The surface we are looking at belongs to a BrnT family toxin. An antibody Fv covers a stretch of its sheet, the helices at either side, and a loop carrying exposed hydrophobic side chains. The structures and outcomes you will see are all computed predictions, and none comes from an assay.

Here is the target: MIIRRIIWLDNVVEKIHKKHGITTTEVEELFQNGPKIRRGPKGNFIRESLYYALGRTNSNRLLFTVFIHKRNSDALIITARQMDSKEKSIYLKL

And here is the starting Fv: VH: QVQLQQSGAELVRPGTSVKVSCKASGYTSTNNNIQWIKQRPGQGLEWIGVINIDSGKTDYNANFKGKATLTADKSSSIVYMQLSSLTSDDSAVYFCARLYPYAYDEDDYWGQGTTLTVSS VL: DVVMTQTPLSLPVSLGDQASISCSSSQSDESDPFGSGLHWYLQKPGQSPKLLIYKVSDRESGVPDRFSGSGSGTYFTLKISRVEAEDLGVYFCSQHLDNTVTFGGGTKLEIK

Here is the predicted structure of the unmutated complex.
Amino acid sequence: MIIRRIIWLDNVVEKIHKKHGITTTEVEELFQNGPKIRRGPKGNFIRESLYYALGRTNSNRLLFTVFIHKRNSDALIITARQMDSKEKSIYLKL
Amino acid sequence: QVQLQQSGAELVRPGTSVKVSCKASGYTSTNNNIQWIKQRPGQGLEWIGVINIDSGKTDYNANFKGKATLTADKSSSIVYMQLSSLTSDDSAVYFCARLYPYAYDEDDYWGQGTTLTVSS
Amino acid sequence: DVVMTQTPLSLPVSLGDQASISCSSSQSDESDPFGSGLHWYLQKPGQSPKLLIYKVSDRESGVPDRFSGSGSGTYFTLKISRVEAEDLGVYFCSQHLDNTVTFGGGTKLEIK
């Protein structure tokens, strides 16, 4: 999958910072560090599908990110947080 | 903060139609899926269907196809549910809700409910 | 066609008892290993349902730690370690699959 750039909405930036302690820089690092990408569920009723991105920040935080892959290959971030233990287990086997 | 404000109680006759509303306020999102749920007195929760405010796309529980019609006014952030050919079985409290999406990691928000009474 | 079965339908307790509620689903959400959609709600009389537990075991903000959820696959459990009067009401499990939402039939937690 090609990711051209990361698109940020103000309410998402505020949510991931306040709720999860995640910065936009950390998510951008995750995408620069070669994330493992998996298709997410149907159900958003939009033309683009949801995807998960699992990877590491430069400080080795393990992140779980949800995004929409736009037709122009932009990634619109929906949420980002640290992996839970189930997600870490899956990530390490990929 | 997200709030879902529903229209007031309705008392209607069998065989008529009713249209109830749900206004979303205090939140903007990339995905505005609003769910509708029926609860008859003393009974469980039945999912009616979902509408996306932005696209107007809908999906329905098969048991409610032909009974319920969901529409949205994007500019006002109001969703409507029309129930047709009313019978006593349609008497219930109806909730609109923004339920926890799979991987979105967002909170649930529920309207206060709209009581519909269908009486002859 | 997801069918969710809750047991028991009624659970009479004394205050301070442990309580356990089970939920089974006819289908697993294993097609999306990251999107575990099993949730638990409490509905008190005259109120909307309120989310207690999401993603099987995660407590919603403000939910006391006496509530715990567990399970995997098609079988899930909600436990209350010490029932308080504010815990009384009807508990529902819920699962999301492919845009559909399914609720369990409910379990009434009541004083005996």

Binder residues always carry VH or VL, and bare residue names belong to the target. Numbering runs sequentially along each chain, with no antibody scheme.

In the starting model, VH Y104 in CDR-H3 lies on the strand residues L50, V66 and I78, while VH D105 and VH E106 meet K19, H20 and K15. From CDR-L1, VL D32 hydrogen bonds to Y52 and VL F34 settles among Y52, L54, F64 and their neighbours. Several VH side chains gather around the loop residue F45. We compare each candidate with the parent, meaning the best design so far.

We begin by examining binding for VH N33L, and the predicted result is parity with the parent. In CDR-H1, the asparagine rests on F45, whereas leucine reaches I46 and R47. VH N52 gains a hydrogen bond to the I46 backbone as VL N99 loses its hold on G43, so this looks like an even exchange.

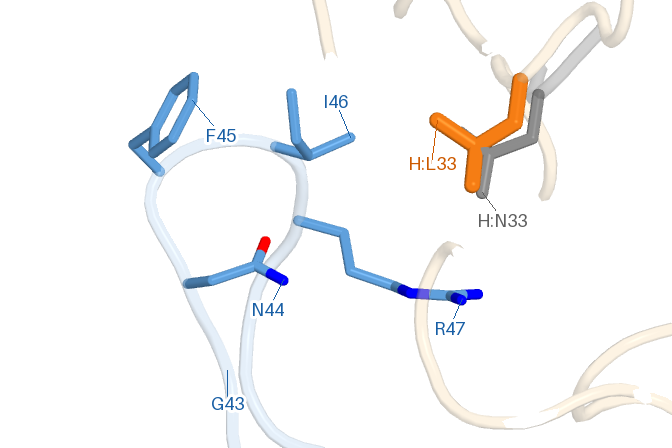
VH N33L beside G43 through R47, with the old side chain gray, the new one orange and target residues blue. Only one of the repeated predictions is pictured each time, with dashes for its possible hydrogen bonds; the description keeps to bonds found in a majority of the models.

Under VH T30I, predicted affinity holds steady. This CDR-H1 threonine touches I78, and isoleucine adds L9 and L76. Those are suitable hydrophobic partners, yet the broader contact brings no clear advantage.

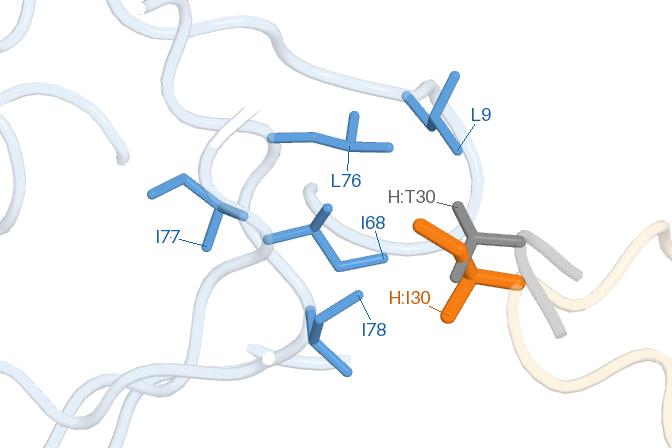
VH T30I with L9, I68, L76, I77 and I78.

Against the parent, VH N33Y ties on predicted affinity. The ring sits on I46 in place of F45, and VH T30 slips off I78. The position seems to accept quite different side chains.

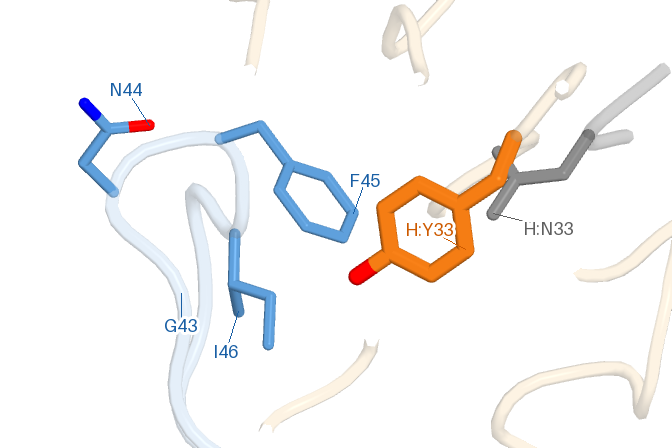
VH N33Y with G43, N44, F45 and I46.

When you put VH Y104F into the binder, modelled affinity holds. Removing the hydroxyl removes a hydrogen bond to N44, but the ring stays on L50 and I78 and trades V66 for I46. I infer that the ring matters more than its hydroxyl.

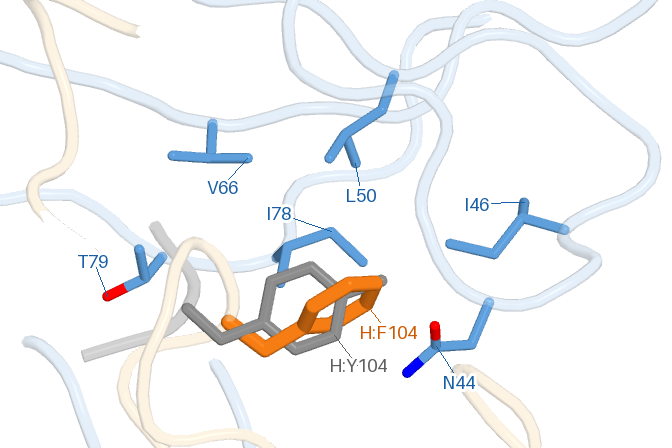
VH Y104F among N44, I46, L50, V66, I78 and T79.

For VH N33L/VL V56I, the predicted result is a gain in binding over the parent. The leucine again leaves F45 for I46, and VH N52 again bonds to the I46 backbone. Position VL 56, in CDR-L2, makes no lasting target contact as either valine or isoleucine. Since the leucine alone ties, the isoleucine may help indirectly, by itself or in combination, but the contacts don't show how. Both substitutions go into the new parent.

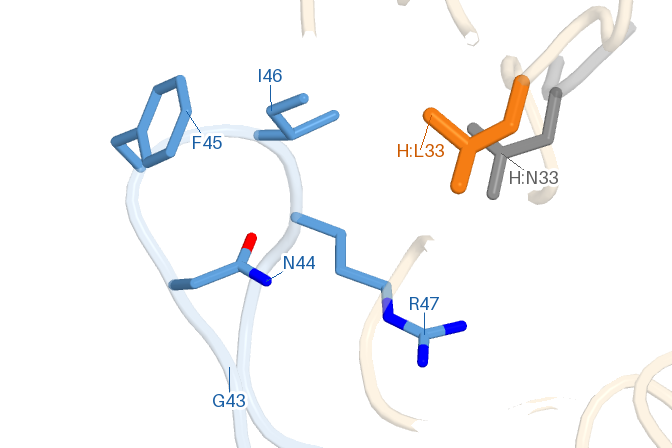
VH N33L, one of the paired substitutions, with G43 through R47.

Under VH K57W/VH D105W, predicted affinity goes down sharply. In the parent, VH K57 in CDR-H2 only brushes F45 and I46, while VH D105 hydrogen bonds to H20 and T79. With both tryptophans, the binder cannot be placed reliably. Added bulk and lost polar bonds are plausible causes, though this pair can't separate them.

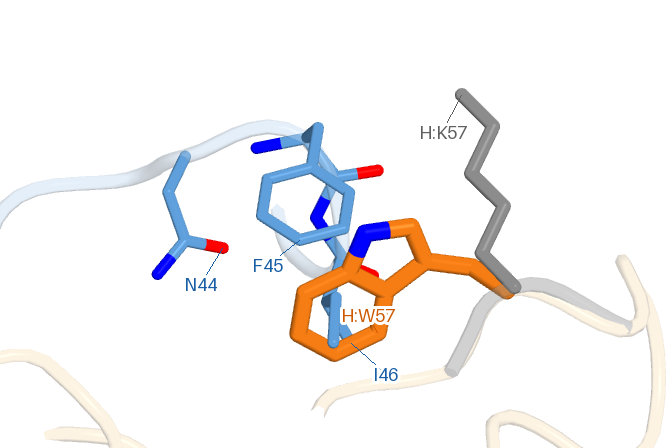
VH K57W near N44, F45 and I46, with the variant laid onto the parent's pose.

Against the parent, VL D32S/VL F34Y loses heavily on predicted affinity. The parent's aspartate bonds to Y52, and its phenylalanine nestles against Y52, L54, F64, E87 and I90. The variant has no dependable binding geometry. A shorter hydrogen-bonding group and a hydroxyl in a largely hydrophobic site could each be costly.

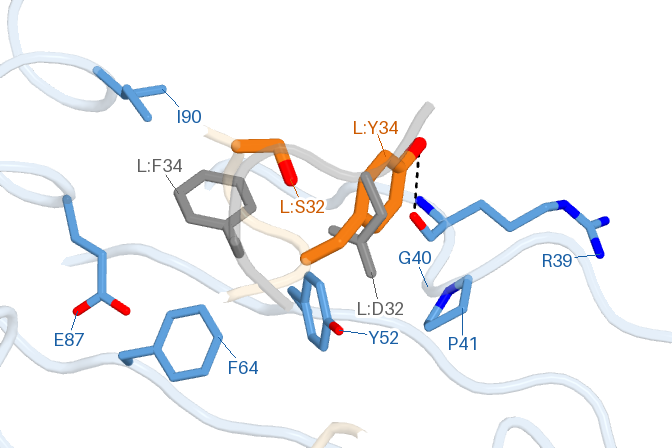
VL D32S/VL F34Y with R39, G40, P41, Y52, F64, E87 and I90.

When you put in VH K57W alone, predicted affinity falls. The binder shifts, the tryptophan merely grazes G43 instead of F45 and I46, and VH N52 loses its bond to the I46 backbone. A large ring seems to fit poorly beside this loop. The loss is smaller than with both tryptophans, suggesting that VH D105W adds harm in that pair.

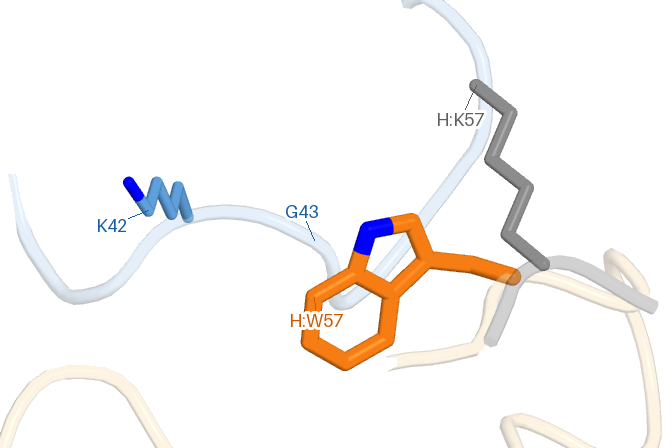
VH K57W near K42 and G43, with the parent laid onto the new pose.

Now we examine VL F34W, and the computed result is a loss of binding relative to the parent. Tryptophan keeps Y52, L54 and I90 and reaches R38, but gives up F64 and E87. The larger ring probably cannot seat itself as phenylalanine does.

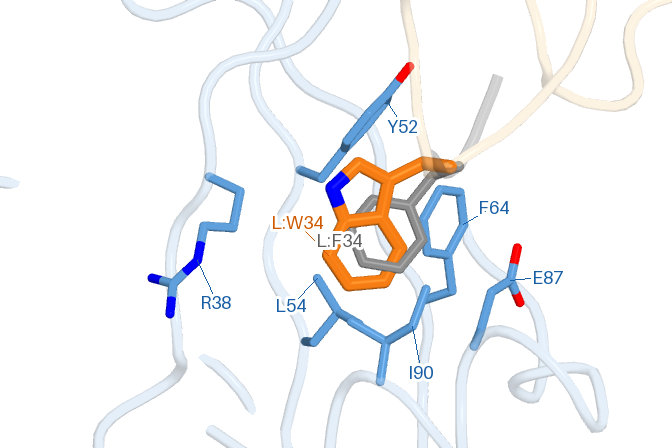
VL F34W with R38, Y52, L54, F64, E87 and I90.

Under VH K57M/VL D32E, expected affinity goes down. Methionine only skims I46, much as lysine skims the loop. Glutamate, one carbon longer than aspartate, loses both the hydrogen bond and the packing with Y52. That is the more visible damage, though both substitutions could contribute.

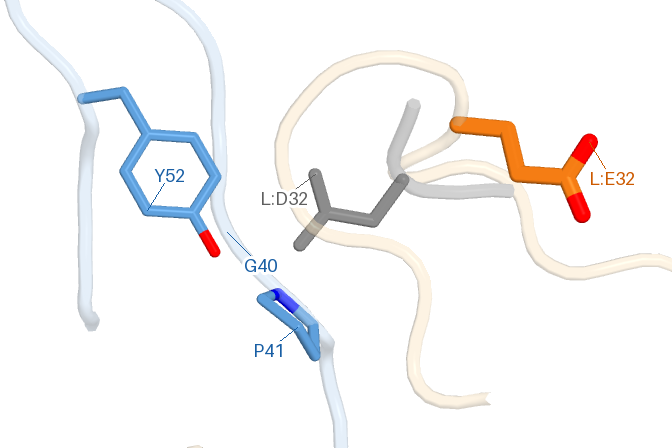
VL D32E, one of the paired substitutions, with G40, P41 and Y52.

Against the parent, VH D105L loses on predicted affinity. Leucine lies against I78 and T79 but cannot reproduce the aspartate's hydrogen bonds to H20 and T79. New salt bridges elsewhere don't make up the difference, so this spot appears to prefer a polar partner.

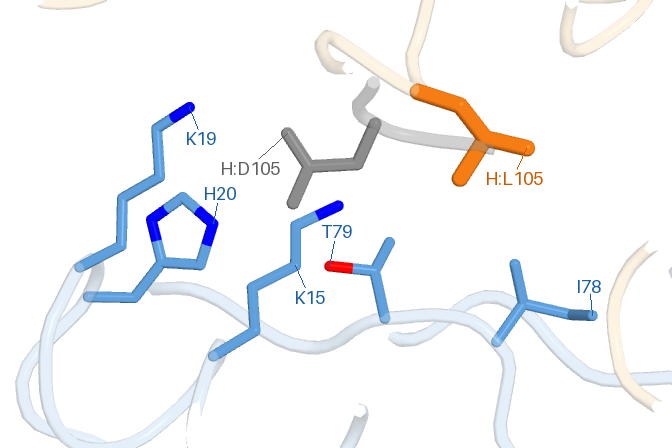
VH D105L with K15, K19, H20, I78 and T79.

When you put VL L38F into the binder, predicted affinity rises. Neither side chain at this CDR-L1 position keeps contact with the target, so the contacts offer no explanation. Better support for the loop from within is one possibility. This candidate becomes the parent.

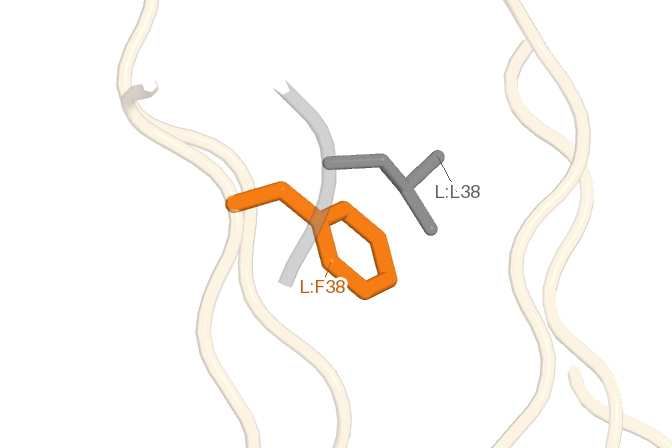
VL L38F, with no target residue close enough to be drawn.

For VH Y104W, predicted binding comes out level with the parent. The tyrosine here rests on L50 and I78, and tryptophan leaves I78 to spread across P41, L50, Y52, F64 and V66. Every aromatic tried here is tolerated, and the wider reach buys nothing evident. We keep tyrosine.

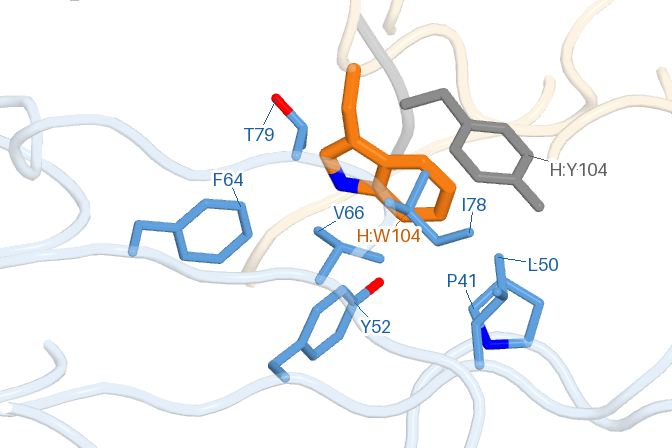
VH Y104W among P41, L50, Y52, F64, V66, I78 and T79.

Under VH T30I/VL D32T, computed affinity drops. Isoleucine touches L76 in place of I78, and threonine at VL 32 scarcely reaches Y52, losing the hydrogen bond. VH T30I was neutral in an earlier parent, so suspicion falls on the threonine, although it is not tested alone.

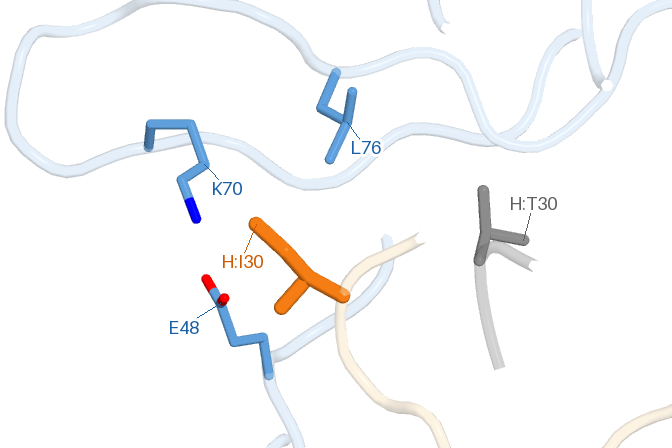
VH T30I near E48, K70 and L76, with the parent laid onto the new pose.

Against the parent, VL D32E by itself loses on predicted affinity. This time glutamate keeps a hydrogen bond to Y52, but its packing moves from Y52 to P41. The charge is unchanged, which suggests that aspartate's length is what suits the site.

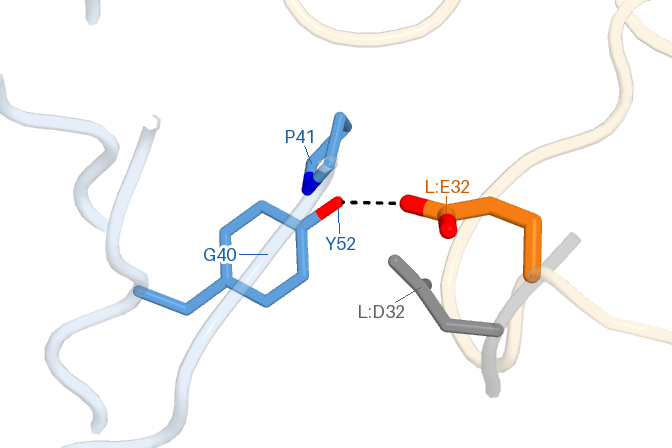
VL D32E with G40, P41 and Y52.

When you put in VH E106R, predicted affinity falls steeply. Neither residue holds a steady target contact in this comparison, so direct contacts don't account for it. The glutamate does pair with K15 in some earlier models, and reversing its charge near K15 and K19 may cause repulsion or disturb CDR-H3.

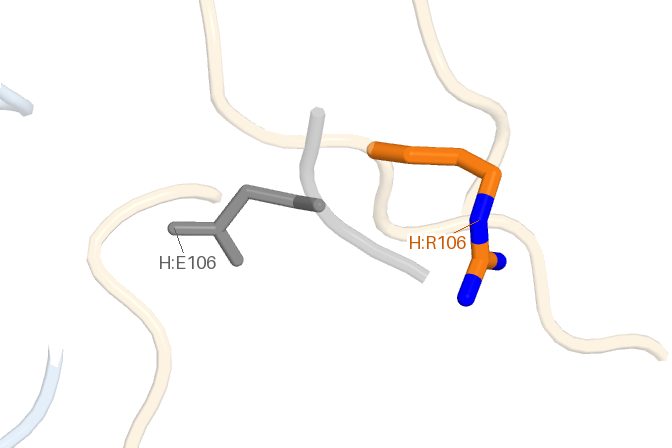
VH E106R, with the parent laid onto the new pose and no target residue near enough to be drawn.

We examine binding for VH P101D, and the predicted result is a large gain over the parent. The proline has no stable target contact, whereas aspartate forms a salt bridge with R47. Nearby, VH Y104 regains its backbone hydrogen bond to K15, and VH T30 meets V12. The new charge pair is the natural explanation, though removing proline may also let CDR-H3 settle differently. We keep this substitution.

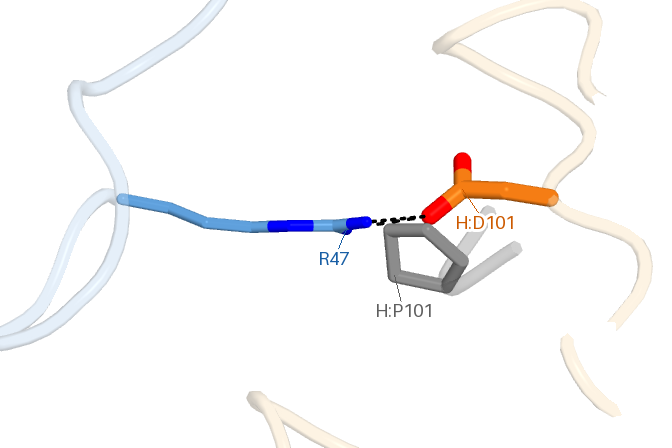
VH P101D with R47.

That makes the best design the one carrying VH N33L/VH P101D/VL L38F/VL V56I. It is predicted to bind far better than the start, and its interface is modelled with confidence.

Here is its sequence: VH: QVQLQQSGAELVRPGTSVKVSCKASGYTSTNNLIQWIKQRPGQGLEWIGVINIDSGKTDYNANFKGKATLTADKSSSIVYMQLSSLTSDDSAVYFCARLYDYAYDEDDYWGQGTTLTVSS VL: DVVMTQTPLSLPVSLGDQASISCSSSQSDESDPFGSGFHWYLQKPGQSPKLLIYKISDRESGVPDRFSGSGSGTYFTLKISRVEAEDLGVYFCSQHLDNTVTFGGGTKLEIK

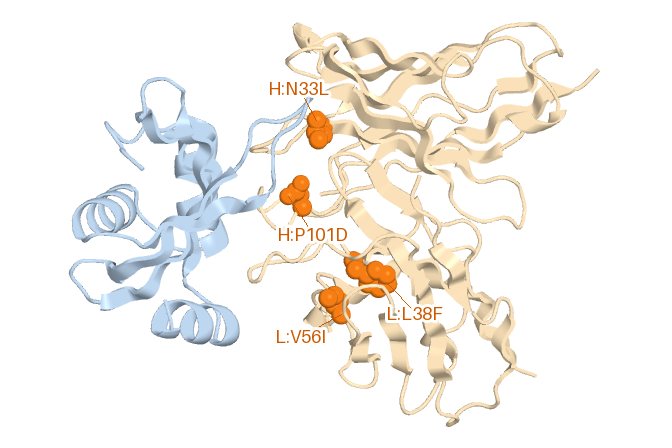
The final complex, with the target pale blue, the binder pale orange and side chains that differ from the start as orange spheres.

So what does this target want from a binder? The predictions favor an acidic CDR-H3 facing its basic residues: aspartate at VH 101 for R47, aspartate at VH 105 for K19, H20 and T79, and VH D107 also pairing with K19 in the final model. Among these acids belongs an aromatic at VH 104, lying on L50, where tyrosine, phenylalanine and tryptophan all serve.

Around Y52 the modelled preferences are narrower, with aspartate at VL 32 for the hydrogen bond and phenylalanine at VL 34 for the patch that includes L54, F64 and I90. Leucine at VH 33 covers I46 and R47, though it gives no predicted gain alone. Away from the contact surface, phenylalanine at VL 38 is favored, as is isoleucine at VL 56 in the company of that leucine.

The predictions argue against arginine at VH 106, a hydrophobic residue at VH 105, tryptophan at VH 57 or VL 34, and replacing the aspartate at VL 32, even with glutamate. In these models, simply touching more hydrophobic surface earns little, and the largest gain comes with giving a target charge a partner.